Side-chain substitutions in a minibinder against Methanococcus ThiamineS

The site on Methanococcus ThiamineS posed a mixed chemical problem. A binder had to cover aromatic and aliphatic side chains on strands and loops, accommodate charged residues beside them, and contend with a tail ending in glycines, which offer little but backbone. All structures and outcomes described here were predicted by computation, and none was measured.

Target sequence: MDLTIKFFAKCREDFGEGLKISIDLNEVSVLELIEILEKDYNLQLKEDFENGRIIVSKDFEIVSSNDIINKNSEIGIYPPVSGG

Starting minibinder, 94 residues: EVEVELSDEKNGISLKLIGNTVTLKLAGNEFEVTLPEDDDDEYLIFASDQPGVNKPELIEKYRQKVVIENEKGKLLVTESKGRVYALLEIKERQ

Here is the predicted structure of the unmutated complex.
């Protein structure tokens, strides 16, 4: 499945505007996606995600670790509110 | 010069964007957020772990998500894993 990853606010400065990725899986959890982004794309997201310092959306809905991504989706990654 | 104005009086939500300044009302609480000067059209403008926020009241009120949308913007307010978030989409930025 194909995912469009967008970074916002200070995450854009750290990681760029975004990327499109293809995952050779029919579904992944949000946590698994974060791990793929960190391991395979060198995006250091996992610690911040696990500690609530970044927030993830899927198609304009807030999602958390165990939520499932099972179709081509737009994924938003946002920093802490106090940072922007 | 109001660029986005959204409201849902039943759910106690209002938002006004003027320039880069968002004024957000949630359940009788008012917050002001300055958006960065960039080309983005989506912003996470609120999370309920800020000091002085009555988190249990917000969690209960927004356990069911609220989506407010017009031709200028879209606002999502929802609880997720014990925190309330507000996500703003700006549909036309001039």
């Amino acid at each position: 499945m194909d995912l469009t990853i967008k970074f916002f606010a200070k995450c854009r400065e750290d990681f760029g505007e975004g990327l499109k990725i293809s995952i050779d899986l029919n579904e992944v959890s949000v946590l698994e996606l974060i791990e793929i982004l960190e391991k395979d794309y060198n995006l250091q997201l996992k610690e911040d995600f696990e500690n609530g310092r970044i927030i993830v959306s899927k198609d304009f809905e807030i999602v958390s670790s165990n939520d499932i991504i099972n179709k081509n989706s737009e994924i938003g990654i946002y920093p802490p509110v106090s940072g922007g | 010069e109001v660029e986005v104005e959204l409201s849902d009086e039943k759910n106690g939500i209002s938002l006004k964007l003027i320039g880069n300044t968002v004024t957000l009302k949630l359940a009788g609480n008012e917050f002001e957020v300055t958006l960065p000067e960039d080309d983005d059209d989506e912003y996470l403008i609120f999370a309920s772990d800020q000091p002085g926020v009555n988190k249990p009241e917000l969690i209960e009120k927004y356990r069911q998500k609220v989506v407010i949308e017009n031709e200028k913007g879209k606002l999502l307010v929802t609880e997720s894993k014990g925190r309330v978030y507000a996500l703003l989409e700006i549909k036309e930025r001039q």

Each variant was made from the best binder so far, the incumbent, and compared with it.

The first variant combined p.Glu42Gln and p.Glu92Ser. On strand 5, binder Glu42 lay against target Phe8 and hydrogen-bonded to target Tyr78, close to the like charge of target Glu74. Loop residue Glu92 had no lasting contact. Computed binding went up, and both substitutions were carried forward. Gln42 kept the packing and hydrogen bond and also reached target Phe60, while Ser92 stayed off the interface. Relief of charge repulsion was plausible, although this variant could not separate the two changes.

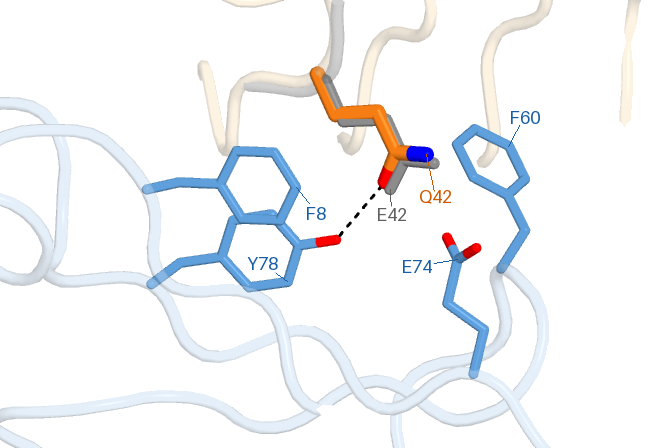
Binder p.Glu42Gln, with the old side chain in gray, the new in orange, and target Phe8, Phe60, Glu74 and Tyr78 in blue. Here and below, any dashes link polar atoms that lie close in one sampled model; the text follows the consensus of the predictions, so the two can differ.

On strand 7, p.Leu76Lys replaced a leucine that rested on target Phe60 and Glu61. The variant was predicted to bind far worse. It could not be placed reliably on the target, suggesting that burying a charge beside the phenyl ring cost more than the nearby glutamate could repay.

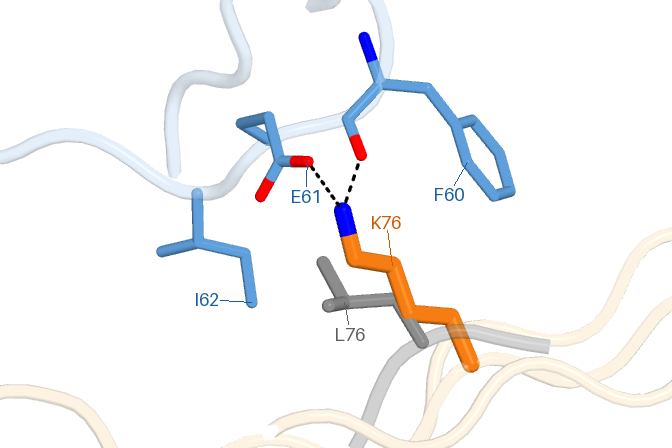
Binder p.Leu76Lys with target Phe60, Glu61 and Ile62.

The substitution p.Ile45Glu altered a strand 5 residue that only grazed target Val81. Predicted affinity decreased sharply, and no dependable binding mode emerged. So marginal a contact hardly explained the loss; the isoleucine may instead have supported the binder's own fold.

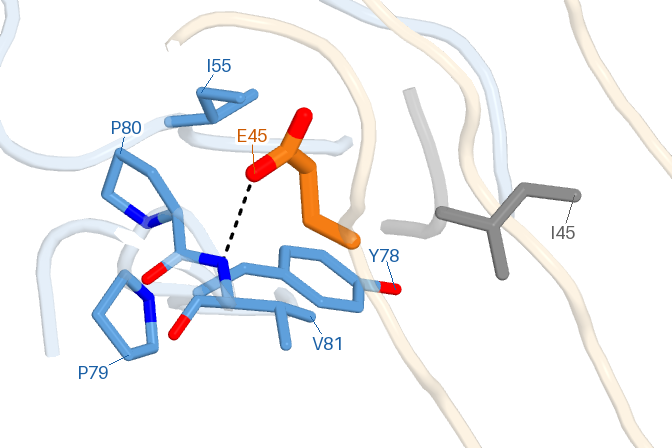
Binder p.Ile45Glu with target Ile55, Tyr78, Pro79, Pro80 and Val81.

With p.Gln42Glu, the glutamine touching target Phe8, Phe60 and Tyr78 reverted to glutamate, while binder Ser92 remained. The modelled interaction got weaker. Glu42 retained those contacts but again put negative charge near target Glu74, and binder Asp40 lost its hydrogen bond to the backbone of target Ala9. This comparison isolated position 42 and supported the inference that a neutral amide preserved hydrogen bonding without the repulsion.

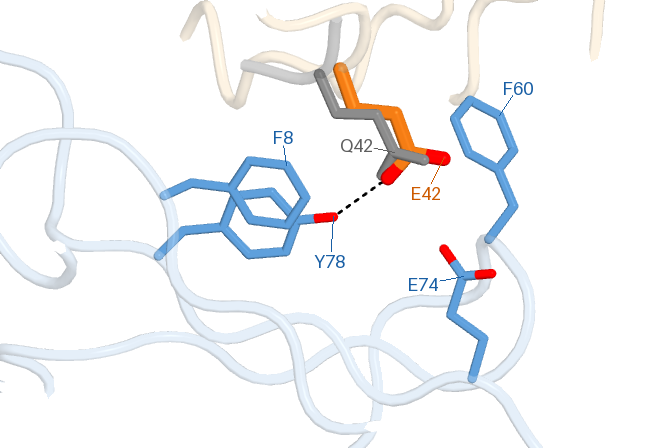
Binder p.Gln42Glu with target Phe8, Phe60, Glu74 and Tyr78.

Further along strand 5, p.Leu44Pro changed a leucine nestled against target Ile55 and Tyr78. It was predicted to be strongly deleterious. Proline kept only the Tyr78 contact. Its shorter reach probably left hydrophobic surface uncovered, and its constrained backbone, lacking an amide hydrogen, may have distorted the strand.

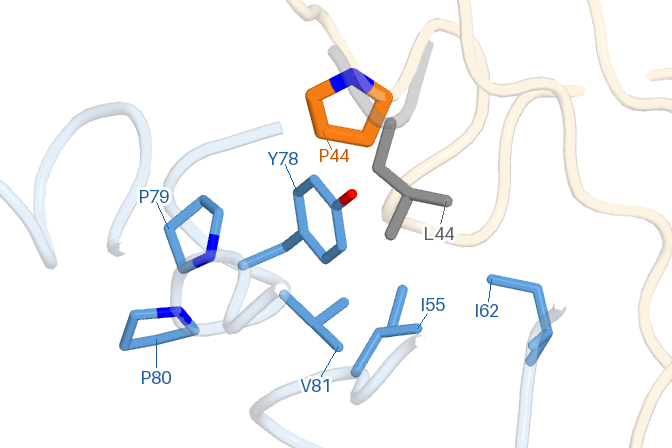
Binder p.Leu44Pro with target Ile55, Ile62, Tyr78 and Pro79 to Val81.

The same leucine was exchanged in p.Leu44Arg, together with p.Ser80Asp at a strand 7 serine that brushed target Ile62. Computed binding went down. Arg44 found no stable partner, Asp80 lay against Ile62, and the binder shifted. Binder Asp40 lost its packing on target Phe8 and Arg12 and its bond to Ala9. Binder Asp41 and Tyr43 met Phe8 instead, with Asp41 forming a salt bridge to Arg12. Loss of the leucine was a likely cause, but neither substitution was tested alone.

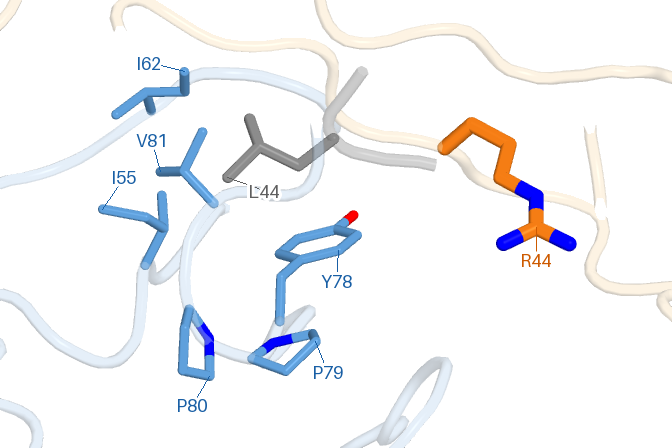
Binder p.Leu44Arg with target Ile55, Ile62, Tyr78 and Pro79 to Val81.

On strand 8, p.Leu87Glu replaced a leucine in contact with target Phe60 and Tyr78. The modelled interaction got much weaker, with no credible docking arrangement. A carboxylate would probably have had to shed water against these aromatic residues with little compensation.

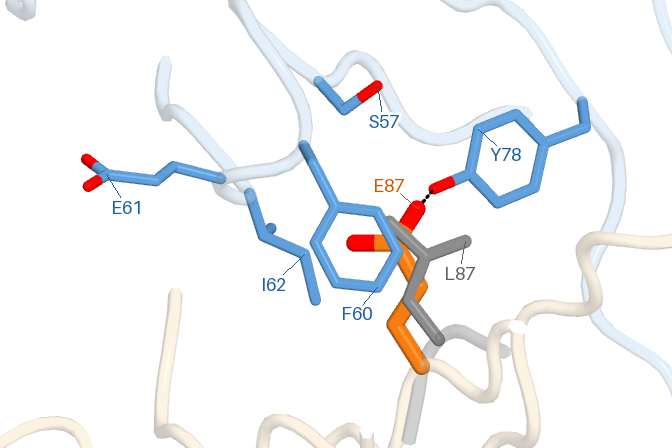
Binder p.Leu87Glu with target Ser57, Phe60, Glu61, Ile62 and Tyr78.

The loop substitution p.Lys65Tyr exchanged a lysine that formed a salt bridge with target Glu61. Predicted affinity decreased. Tyrosine made only glancing contact with the glutamate, consistent with the loss of a useful charge pair that a neutral ring could not replace.

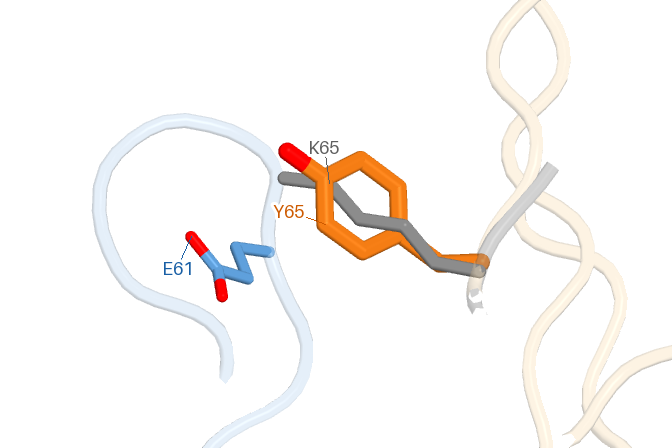
Binder p.Lys65Tyr with target Glu61.

In p.Thr78Ile, a strand 7 threonine lying against target Ile62 became a larger, nonpolar residue. This variant was predicted to bind much worse. Isoleucine still touched Ile62, so the contacts did not explain the result. The threonine's smaller size or its hydroxyl may have mattered.

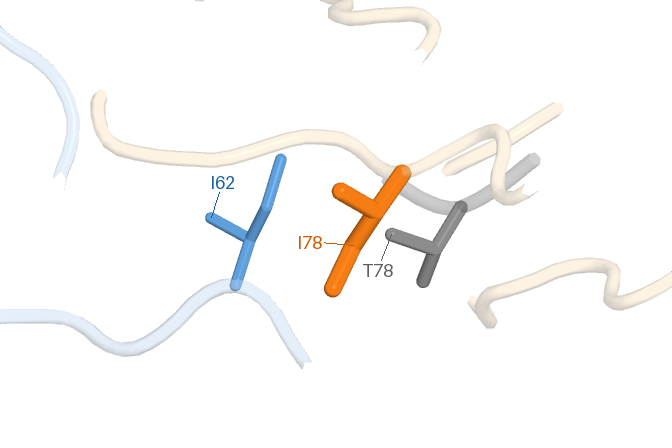
Binder p.Thr78Ile with target Ile62.

The strand 8 tyrosine covering target Ile55 and Ile62 was changed by p.Tyr85Met. The substitution was predicted to be roughly neutral and was not kept. Methionine covered both isoleucines, although binder Lys81 lost contact with target Ser64. Nonpolar bulk appeared to matter more here than the ring or its hydroxyl.

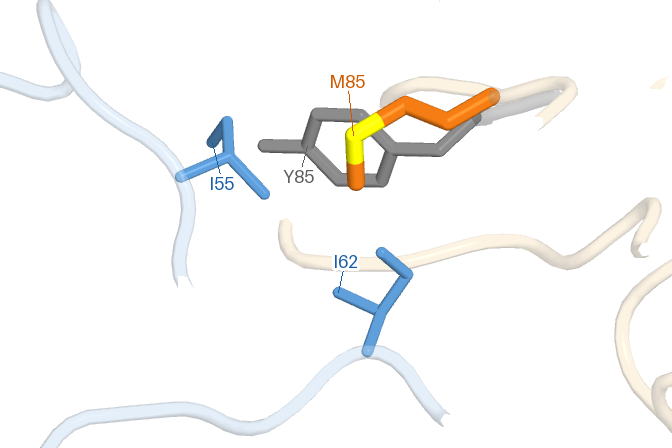
Binder p.Tyr85Met with target Ile55 and Ile62.

Another variant paired p.Leu44Gln, at the leucine on target Ile55 and Tyr78, with p.Lys74Glu, at a strand 7 lysine on target Phe60. Computed binding went down steeply, and the binder's placement became uncertain. A polar amide on the hydrophobic patch, a charge reversal beside the ring, or both could have been responsible.

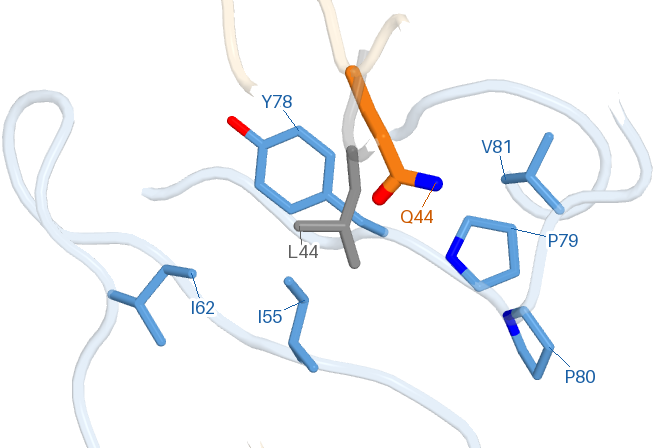
Binder p.Leu44Gln with target Ile55, Ile62, Tyr78 and Pro79 to Val81.

The substitution p.Leu88Lys affected a strand 8 leucine that scarcely reached target Phe60. It was predicted to be highly deleterious and gave no trustworthy complex. Direct contact explained little. Because side chains alternate between the faces of a strand, this neighbor of binder Leu87 may have pointed into the binder's core, where a charge would be costly.

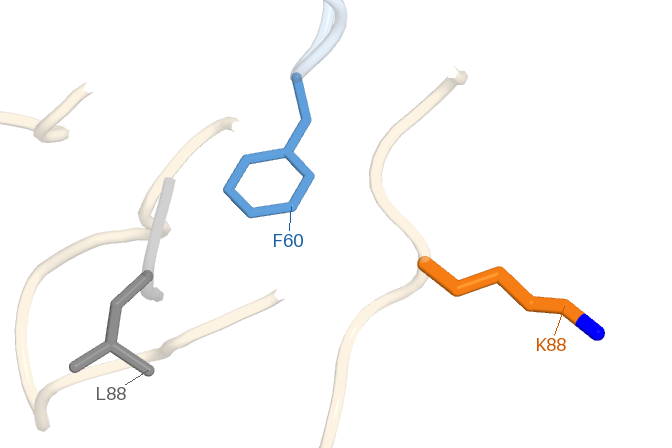
Binder p.Leu88Lys, laid onto the earlier design's pose, with target Phe60.

On strand 5, p.Phe46Gln replaced a phenylalanine that had no persistent contact with the target. Predicted affinity increased greatly, and the variant became the incumbent. Gln46 lay against target Pro80 and formed a backbone-to-backbone hydrogen bond with target Val81. Binder Leu44 gained contacts with target Ile62 and Pro80, and binder Gln50 bonded to the backbone of target Gly83, while binder Gln42 lost touch with target Phe60. Since the bond at position 46 used main-chain atoms, the effect was probably indirect: removing the bulky ring may have let the target's tail settle along the strand.

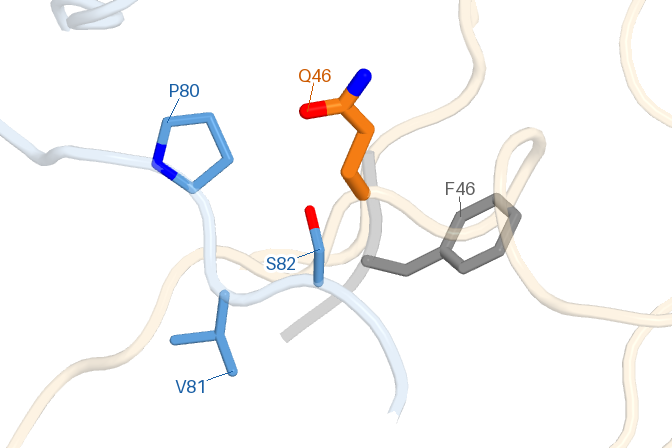
Binder p.Phe46Gln with target Pro80, Val81 and Ser82.

In helix 1, p.Pro56Glu changed a proline with no regular target partner. Computed binding was essentially unchanged, and the incumbent stood. Glutamate likewise made no lasting contact, as expected for a position away from the interface.

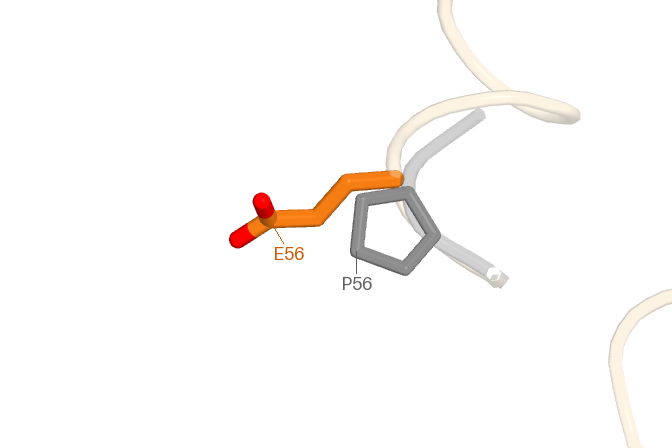
Binder p.Pro56Glu, with no target residue close enough to be drawn.

The substitutions p.Asp40His and p.Leu87Gly were made together. Binder loop residue Asp40 touched target Phe8, bonded to the backbone of target Ala9 and formed a salt bridge with target Arg12, while binder Leu87 met target Phe60 and Tyr78. The pair was predicted to bind far worse, and no reliable orientation was found. Removing both a negative charge and a hydrophobic side chain plausibly accounted for this, but their shares could not be assigned.

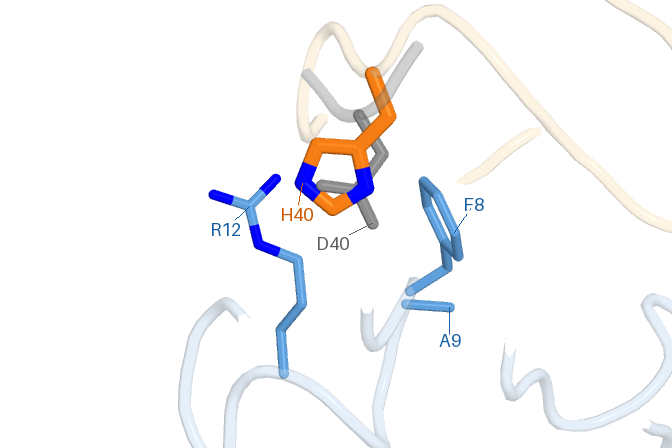
Binder p.Asp40His with target Phe8, Ala9 and Arg12.

The strand 7 lysine resting on target Phe60 was changed alone in p.Lys74His. The modelled interaction got weaker. Histidine still touched the ring, and binder Gln42 regained contact with it, so the contacts offered no clear explanation. Lysine's flexible methylene chain may have fitted better than a rigid imidazole.

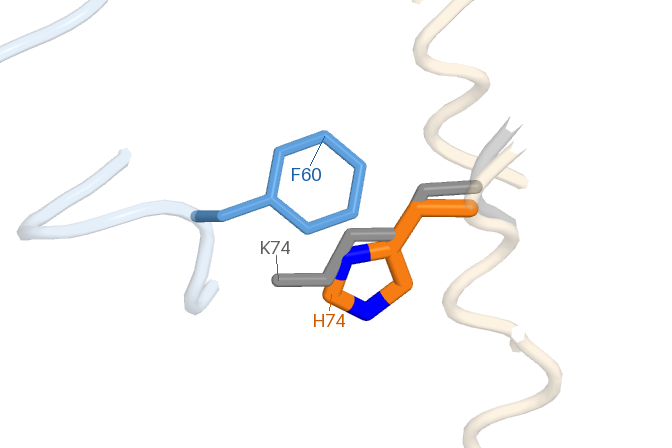
Binder p.Lys74His with target Phe60.

On strand 6, p.Val67Thr replaced a valine that made no sustained target contact. Predicted affinity stayed about level, and valine was retained. Threonine also remained off the interface, and its similar branched shape probably suited the strand.

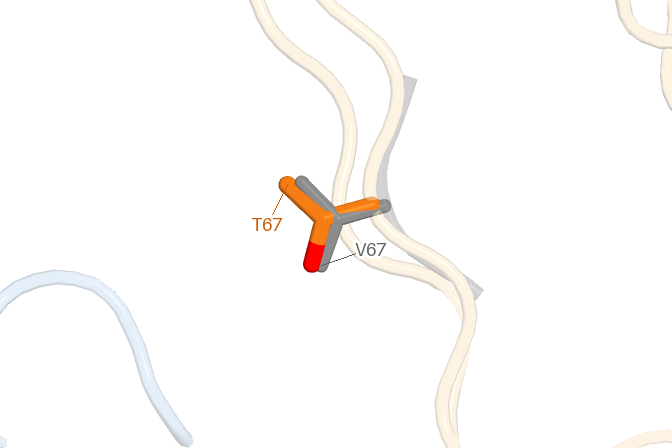
Binder p.Val67Thr, with no target residue near enough to be shown.

The loop substitution p.Gln50Val exchanged the glutamine that hydrogen-bonded to the backbone of target Gly83. It was predicted to be beneficial and was carried forward. Valine packed against Gly83 instead, binder Val33 gained contact with the same glycine, and binder Glu32 formed a main-chain hydrogen bond with target Gly84. The compact side chain may have allowed the end of the tail to lie along binder strand 4, outweighing the lost bond.

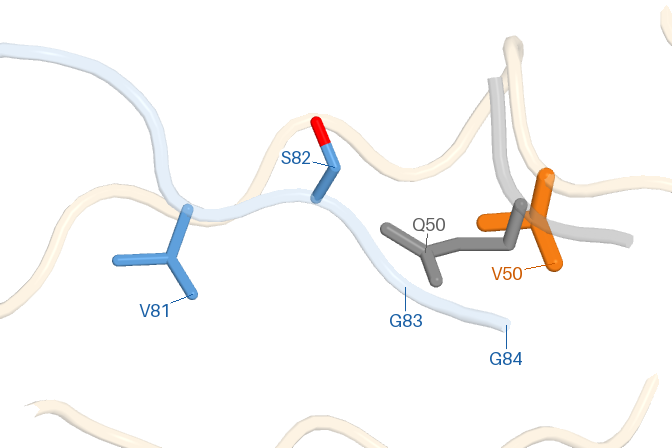
Binder p.Gln50Val with target Val81, Ser82, Gly83 and Gly84.

This variant was the best overall, carrying p.Glu42Gln, p.Phe46Gln, p.Gln50Val and p.Glu92Ser. It was predicted to bind far better than the starting design, and its interface was modelled with confidence.

Final sequence: EVEVELSDEKNGISLKLIGNTVTLKLAGNEFEVTLPEDDDDQYLIQASDVPGVNKPELIEKYRQKVVIENEKGKLLVTESKGRVYALLEIKSRQ

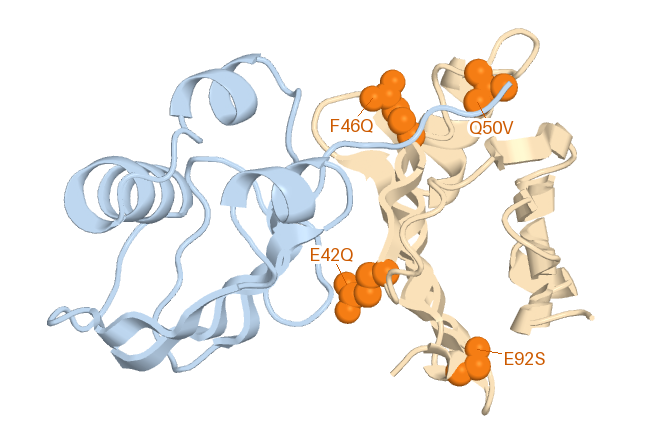
The whole final complex, with the target in pale blue, the binder in pale orange and the side chains that differ from the start as orange spheres.

Taken together, the predictions favored a nonpolar center over target Ile55, Phe60, Ile62 and Tyr78, supplied by binder leucines 44, 76 and 87 and by either tyrosine or methionine at 85. Beside these, threonine was preferred to isoleucine at binder position 78 and lysine to histidine at 74, so added hydrophobicity or an added ring was no assurance of gain. At the rim they favored binder Lys65 opposite target Glu61 and a neutral Gln42 near target Glu74. Binder Asp40 paired with target Arg12, although its contribution was never isolated.

The predictions also favored engaging the target's tail from Pro80 to Gly84, with glutamine at binder position 46, valine at 50, and backbone hydrogen bonds from binder residues 32, 44 and 46. They argued against phenylalanine at binder position 46, an acid at 42, proline at 44, lysine at 76 and glutamate at 87, and, less certainly, against polar residues at 44. They also favored keeping charge out of binder Ile45 and Leu88, which hardly met the target but may have held the binding sheet in shape.